Mutations in a minibinder for a HicB-like antitoxin

The target is the HicB-like antitoxin of toxin-antitoxin system domain-containing protein from Sutterella wadsworthensis.

Target sequence: MRYPVAVWEEDKGAFSASVPDLPGAITMGSSLKELESMVKEAAEGWMECVFDLKEVIPLPSTVEHHLADPFYADAFWMLIDLPRERFTTPTP

Starting binder: MRELFRRLSEINERYAREARESGDYVGAGRKFASALVELAEEYEEEFPEVVQRITALIFMTRKFVRKGNKHVRRILEATPMLILTVRRRFMR

Folding the sequences together gives this model.
């Protein structure tokens, strides 16, 4: 399932990222390739935690939806595939 | 590592409260970021992966201090979830 990721460029070629539909899934990387890996790990940990708490993991919204939020006004975007299906209701 | 997360939670709670009571989220956010820098420097050799997440939080807070109170409030309110998910991932 594809989730939008807001990305900001930082000093010295570093990048920070947040997954808007998963508040608190925040990380950084020294390249966009590393950032993609780090974001996947942060988001999967977020999903695992929420699942362990018996909470529902949010479905992704669109980039267009999040662009209406001034918080992301100067971010650029990537899409990552996240395994939300692994963190659904436990089998009986 | 428990001490790191206790101090991180305390820092977040202190400055989120200061911001709410004063209405000055930007001012509280500057203090929050400074406290996180000190915490990150103290633990960067012991727990580099956790410090990477703290560093991302520092970067985003400093960026959003420049954008105003609403942006900084978003960061301070999202931080408890970041702390929870990072703690569960790295204290297993």
């Amino acid at each position: 399932m594809r989730y939008p990721v807001a990305v900001w460029e930082e000093d010295k070629g570093a990048f920070s990222a947040s997954v808007p539909d998963l508040p608190g899934a925040i990380t950084m990387g020294s390249s966009l390739k590393e950032l993609e890996s780090m974001v996947k790990e942060a988001a999967e940990g977020w999903m695992e935690c929420v699942f362990d708490l018996k909470e529902v993991i949010p479905l992704p919204s669109t980039v267009e939806h999040h662009l209406a939020d001034p918080f992301y006004a100067d971010a650029f975007w990537m899409l990552i595939d996240l395994p939300r299906e692994r963190f659904t209701t436990p089998t009986p | 590592m428990r001490e790191l997360f206790r101090r991180l939670s305390e820092i977040n709670e202190r400055y989120a409260r200061e911001a709410r009571e004063s209405g000055d989220y930007v001012g509280a956010g500057r203090k929050f970021a400074s406290a996180l820098v000190e915490l990150a420097e103290e633990y960067e050799e012991e727990f580099p992966e956790v410090v990477q997440r703290i560093t991302a939080l520092i970067f985003m807070t400093r960026k959003f201090v420049r954008k105003g109170n609403k942006h900084v409030r978003r960061i301070l309110e999202a931080t408890p979830m970041l702390i929870l998910t990072v703690r569960r991932r790295f204290m297993r």

All structures and binding changes described here are computed predictions, not experimental observations.

Step 1. Were the binder to carry K67V, how would it fare against the target relative to the starting design?

Prediction: Likely better. In binder helix 3, Lys67 forms a salt bridge with target Asp74, whereas valine rests against target Phe71. Neighbouring contacts shift too, with binder Met60 reaching target Ala17 and Ser18. A nonpolar side chain may suit the aromatic ring of Phe71 well enough to outweigh the lost charge pair. K67V is carried forward.

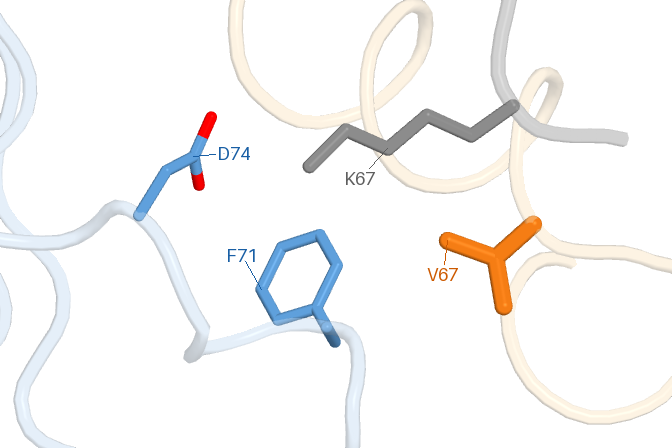
K67V beside target Phe71 and Asp74, with the old side chain gray, the new one orange and target residues blue. Only one of the repeated predictions is pictured each time, with dashes for its possible hydrogen bonds; a bond that most other predictions lack is treated as absent in the text.

Step 2. Could A56I cost the best design so far some of its grip on the target?

Prediction: Yes, the modelled grip loosens. Binder Ala56, in helix 3, lies against Thr27 and Met28 on a target strand. Isoleucine also reaches target Ile26, but binder Gln52 and Thr55 lose their packing against Met28, suggesting that the extra bulk props the helix away from the strand. Ala56 stays.

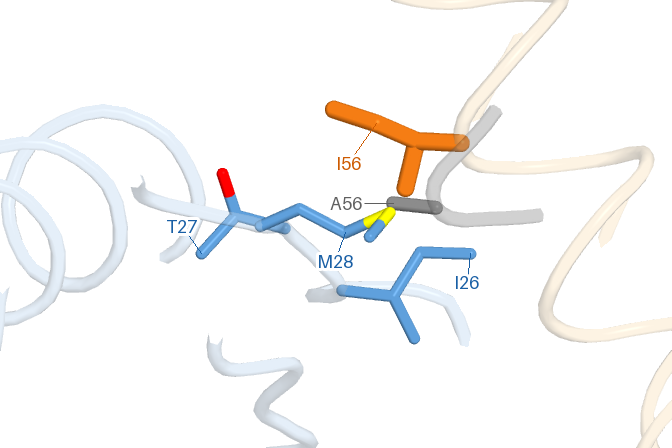
A56I with target Ile26, Thr27 and Met28.

Step 3. Does L82F render the binder less effective at binding the target?

Prediction: No, it is expected to be more effective. At this position in binder helix 4, leucine and phenylalanine both touch target Gly24 and Ile26. The partners are unchanged, but the broad ring may better cover the surface beside a glycine, which has no side chain. L82F joins K67V in the best design so far.

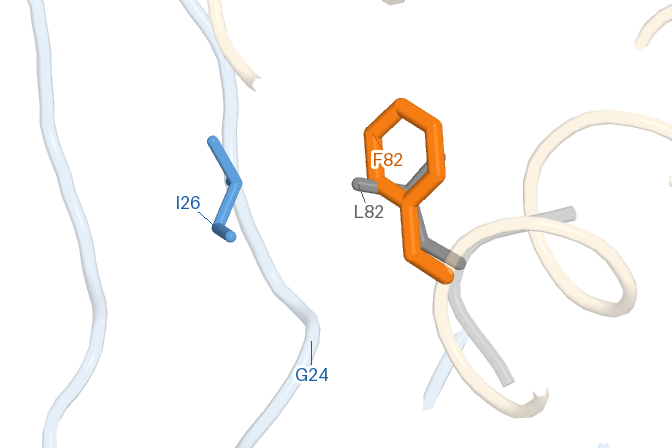
L82F with target Gly24 and Ile26.

Step 4. With F82Q, how would the binder fare relative to the best design so far?

Prediction: Likely far worse. Glutamine still meets target Gly24 but loses Ile26, and binder Thr85 parts from target Trp46. A polar amide is probably a poor match for this nonpolar patch. Phe82 is retained.

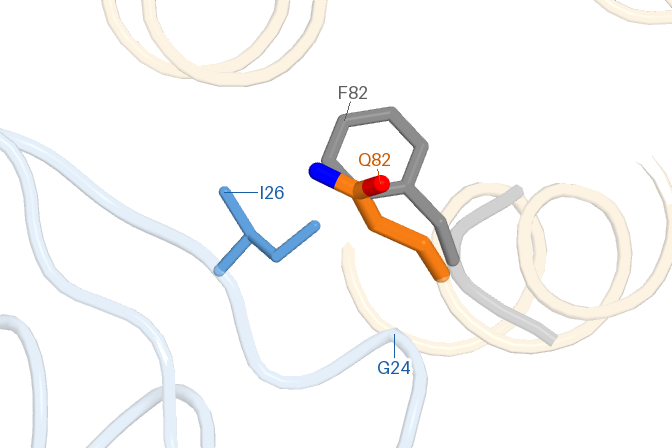
F82Q with target Gly24 and Ile26.

Step 5. Could F82M cost the binder some of its grip?

Prediction: Yes, the computed grip loosens. Methionine keeps the contact with target Gly24 and gives up the one with Ile26. Being nonpolar is apparently not enough, as a flexible chain may cover the patch less well than a rigid ring. The mutation is dropped.

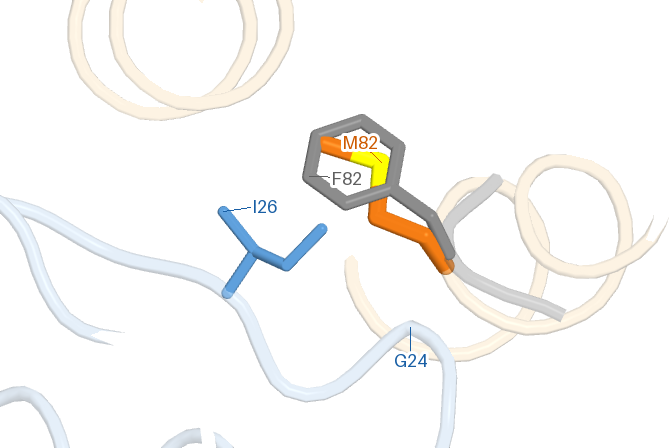
F82M with target Gly24 and Ile26.

Step 6. Does R89K make the binder less effective against the target?

Prediction: No, it should be about equally effective. From binder helix 4, either arginine or lysine lies against target Glu41 and forms a salt bridge with it, so either positive group seems to serve. Arg89 stays.

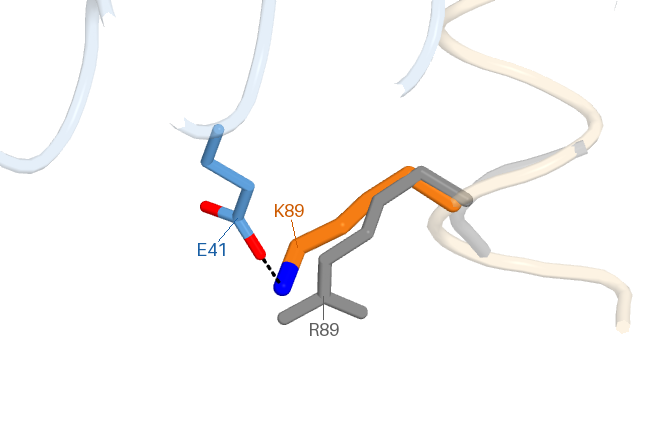
R89K with target Glu41.

Step 7. Were the binder to carry K63R, how would it compare with the best design so far?

Prediction: Likely on par. Binder Lys63, in helix 3, touches target Trp8 and Phe71 while pairing with target Glu10. Arginine does the same, presumably because it too offers a long stem with a positive tip. Lys63 is kept.

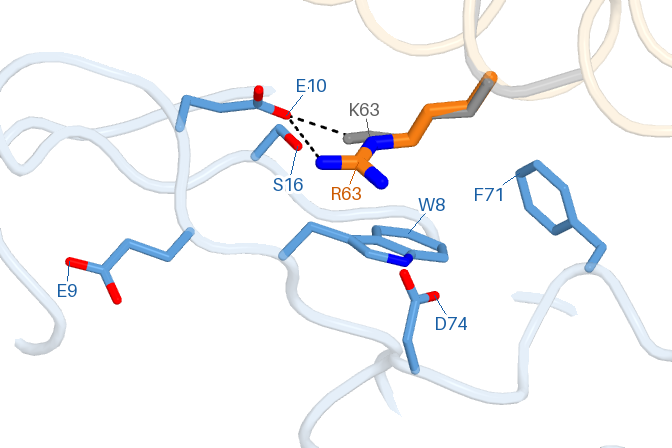
K63R with target residues including Trp8, Glu10 and Phe71.

Step 8. Could F64A cost the binder some of its hold on the target?

Prediction: No, the modelled hold becomes much tighter. Like the phenylalanine it replaces in binder helix 3, alanine touches target Phe71. Around it, binder Val67 shifts its packing from target Phe71 to Pro70, and binder His71 from target Asp69 to Pro70, while binder Thr85 gains target Cys49. The large ring may have hindered a close fit against the target loop bearing Pro70, though the contacts alone do not explain so large a gain. F64A is carried forward with K67V/L82F.

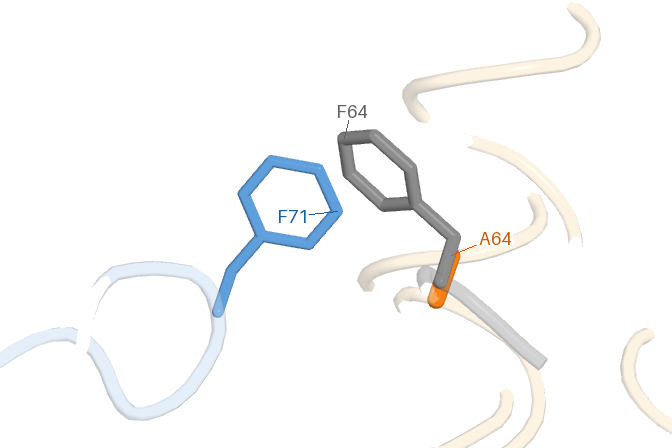
F64A with target Phe71.

Step 9. Does T55I leave the binder less effective than the best design so far?

Prediction: No, predicted binding is about the same. Threonine and isoleucine both reach from binder helix 3 to target Met28. The more hydrophobic side chain finds no new partner, and binder Thr85 loses touch with target Cys49. Thr55 remains.

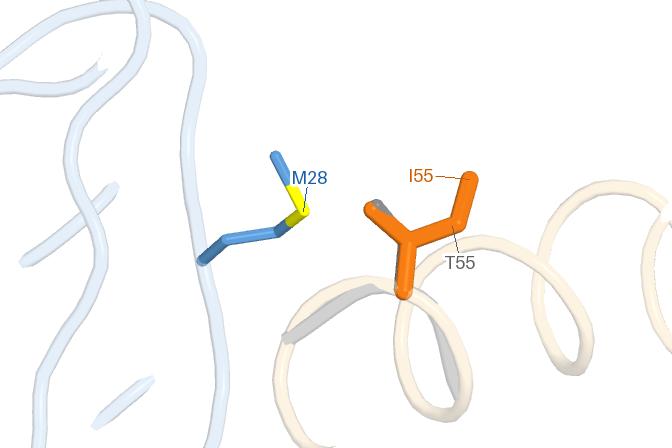
T55I with target Met28.

Step 10. How would a binder carrying A56K fare relative to the best design so far?

Prediction: Likely far worse. Binder Ala56 now nestles against target Ile26, Thr27 and Met28, and lysine keeps only Met28. Binder Arg53 also loses its hydrogen bond and packing with Thr27, and binder Gln52 no longer rests on Met28. As with isoleucine, the site appears too tight for a larger side chain, and a charge in so close a space may add to the cost. Ala56 stays.

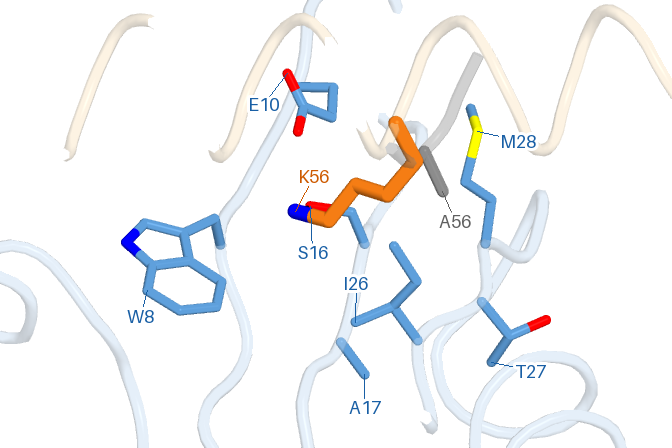
A56K with target residues including Ile26, Thr27 and Met28.

Step 11. Could F59I loosen the binder's grip on the target?

Prediction: No, the computed grip stays much as before. In binder helix 3, isoleucine preserves the contacts that phenylalanine makes with target Glu10 and Met28, which suggests that this site does not require a ring. The mutation is not adopted.

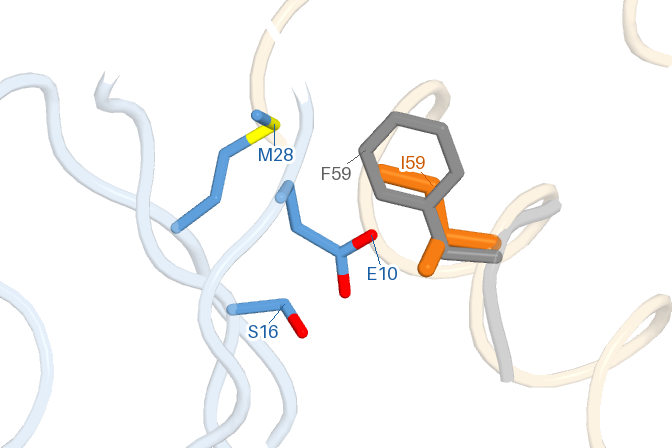
F59I with target Glu10, Ser16 and Met28.

Step 12. Does R88W render the binder less effective at binding?

Prediction: No, it is expected to be about as effective. Binder Arg88, in helix 4, forms salt bridges with target Glu48 and Asp52 and touches Cys49. Tryptophan gives up the bridges and lies along Gly45, Glu48 and Cys49 of that target helix, so added packing may offset the lost charge pairing. Arg88 is retained.

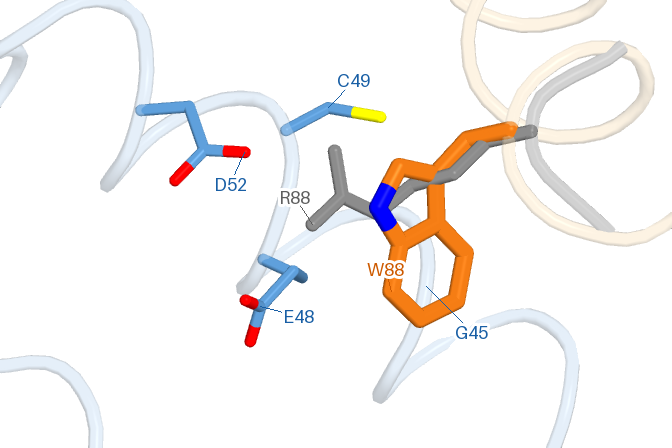
R88W with target Gly45, Glu48, Cys49 and Asp52.

Step 13. Were the binder to carry R74A, how would it stand against the best design so far?

Prediction: Likely level with it. Arg74 in binder helix 4 forms a salt bridge with target Asp69, while alanine makes no lasting contact with the target. Binder His71 shifts its packing from target Pro70 to Asp69, and binder Val67 regains target Phe71. The bridge may be worth little, or these shifts may compensate. Arg74 stays.

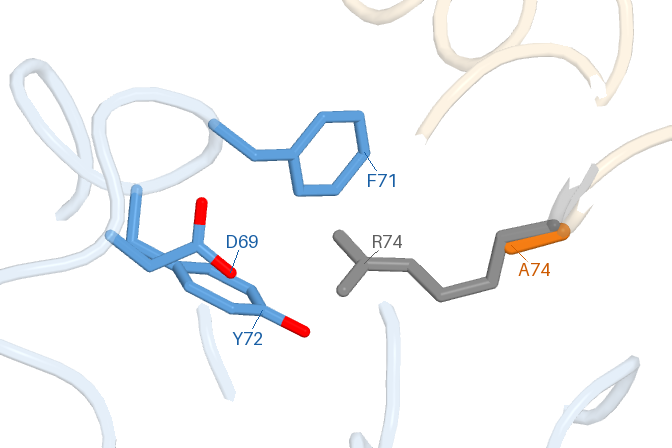
R74A with target Asp69, Phe71 and Tyr72.

Step 14. Could F82I cost the binder some of its grip?

Prediction: Yes, the predicted grip loosens. Isoleucine touches target Gly24 and Ile26 just as phenylalanine does. Farther off, binder Arg53 loses its hydrogen bond to target Thr27, while binder Gln52 gains one to the backbone of target Met28. These mixed changes do not settle the cause, but a branched side chain plausibly fits the patch less well than a flat ring. Phe82 is kept.

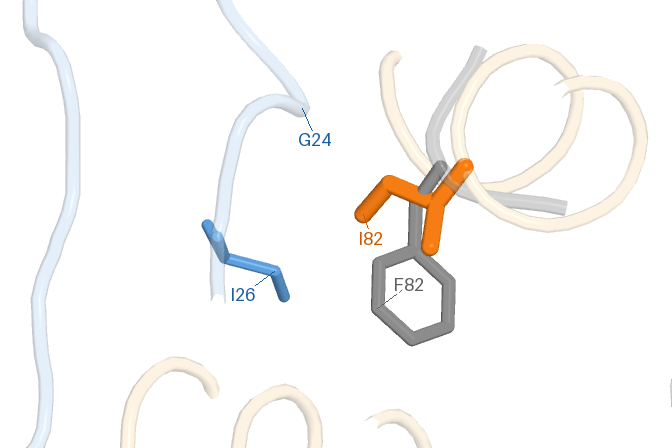
F82I with target Gly24 and Ile26.

Step 15. Does K63R make the binder less effective now that its neighbour is Ala64?

Prediction: No, modelled binding is again about equal. Arginine reproduces lysine's salt bridge with target Glu10 and its contacts with target Trp8 and Phe71, so the smaller neighbour seems to give it no advantage. Lys63 remains.

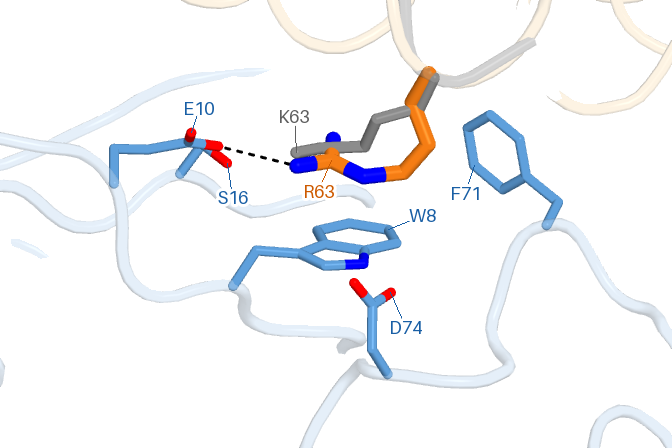
K63R with target residues including Trp8, Glu10 and Phe71.

Step 16. With R88K, how would the binder fare relative to the best design so far?

Prediction: Likely on par. Lysine maintains the salt bridges to target Glu48 and Asp52 and the contact with Cys49, although binder Thr85 slips away from Cys49. Either positive side chain appears to suit this acidic stretch of helix. Arg88 stays.

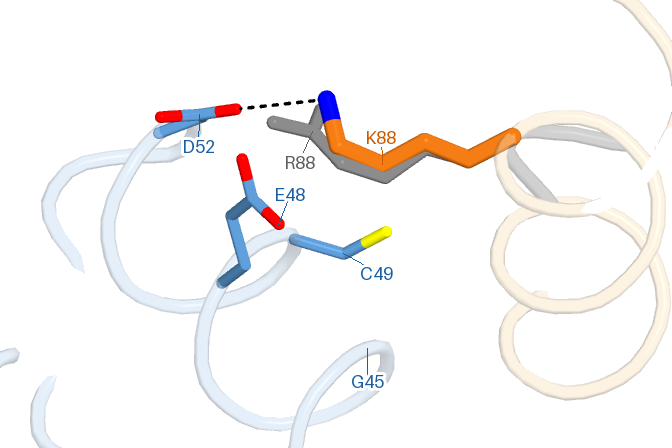
R88K with target Gly45, Glu48, Cys49 and Asp52.

The best design of the series carries F64A/K67V/L82F. It is predicted to bind far better than the starting design, and its interface is modelled with confidence.

Final binder: MRELFRRLSEINERYAREARESGDYVGAGRKFASALVELAEEYEEEFPEVVQRITALIFMTRKAVRVGNKHVRRILEATPMFILTVRRRFMR

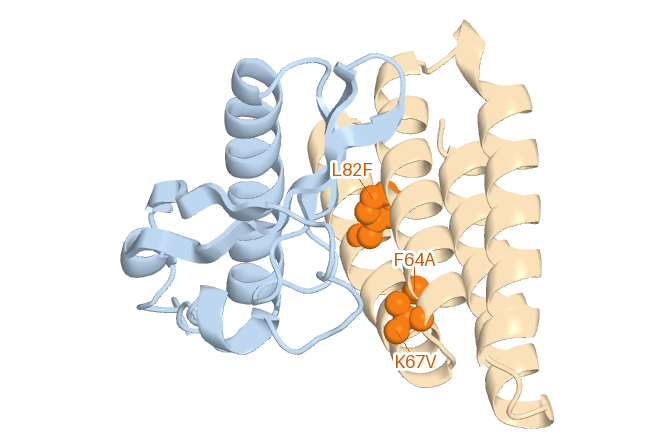
The final complex, with the target pale blue, the binder pale orange and the side chains changed by F64A/K67V/L82F as orange spheres.

Against this target, the predictions favor a close fit along binder helices 3 and 4, with side chain size matched to each site. Binder position 82 does best with phenylalanine over target Gly24 and Ile26. Position 56 does best with alanine against the target strand from Ile26 to Met28. Facing target Pro70 and Phe71, small nonpolar residues are preferred: alanine at binder position 64 and valine at 67. Binder Met60 also makes broad contact with the target, though no step tests it.

Binder positions 63, 88 and 89 pair with acidic target residues and accept either lysine or arginine. Not every salt bridge appears necessary, since R88W and R74A each leave predicted binding about the same, and positions 55 and 59 likewise tolerate isoleucine. The choices the predictions disfavor in the binder are a larger or charged side chain at 56, a bulky ring at 64, lysine at 67, and an aliphatic side chain or, above all, polar glutamine in place of the ring at 82.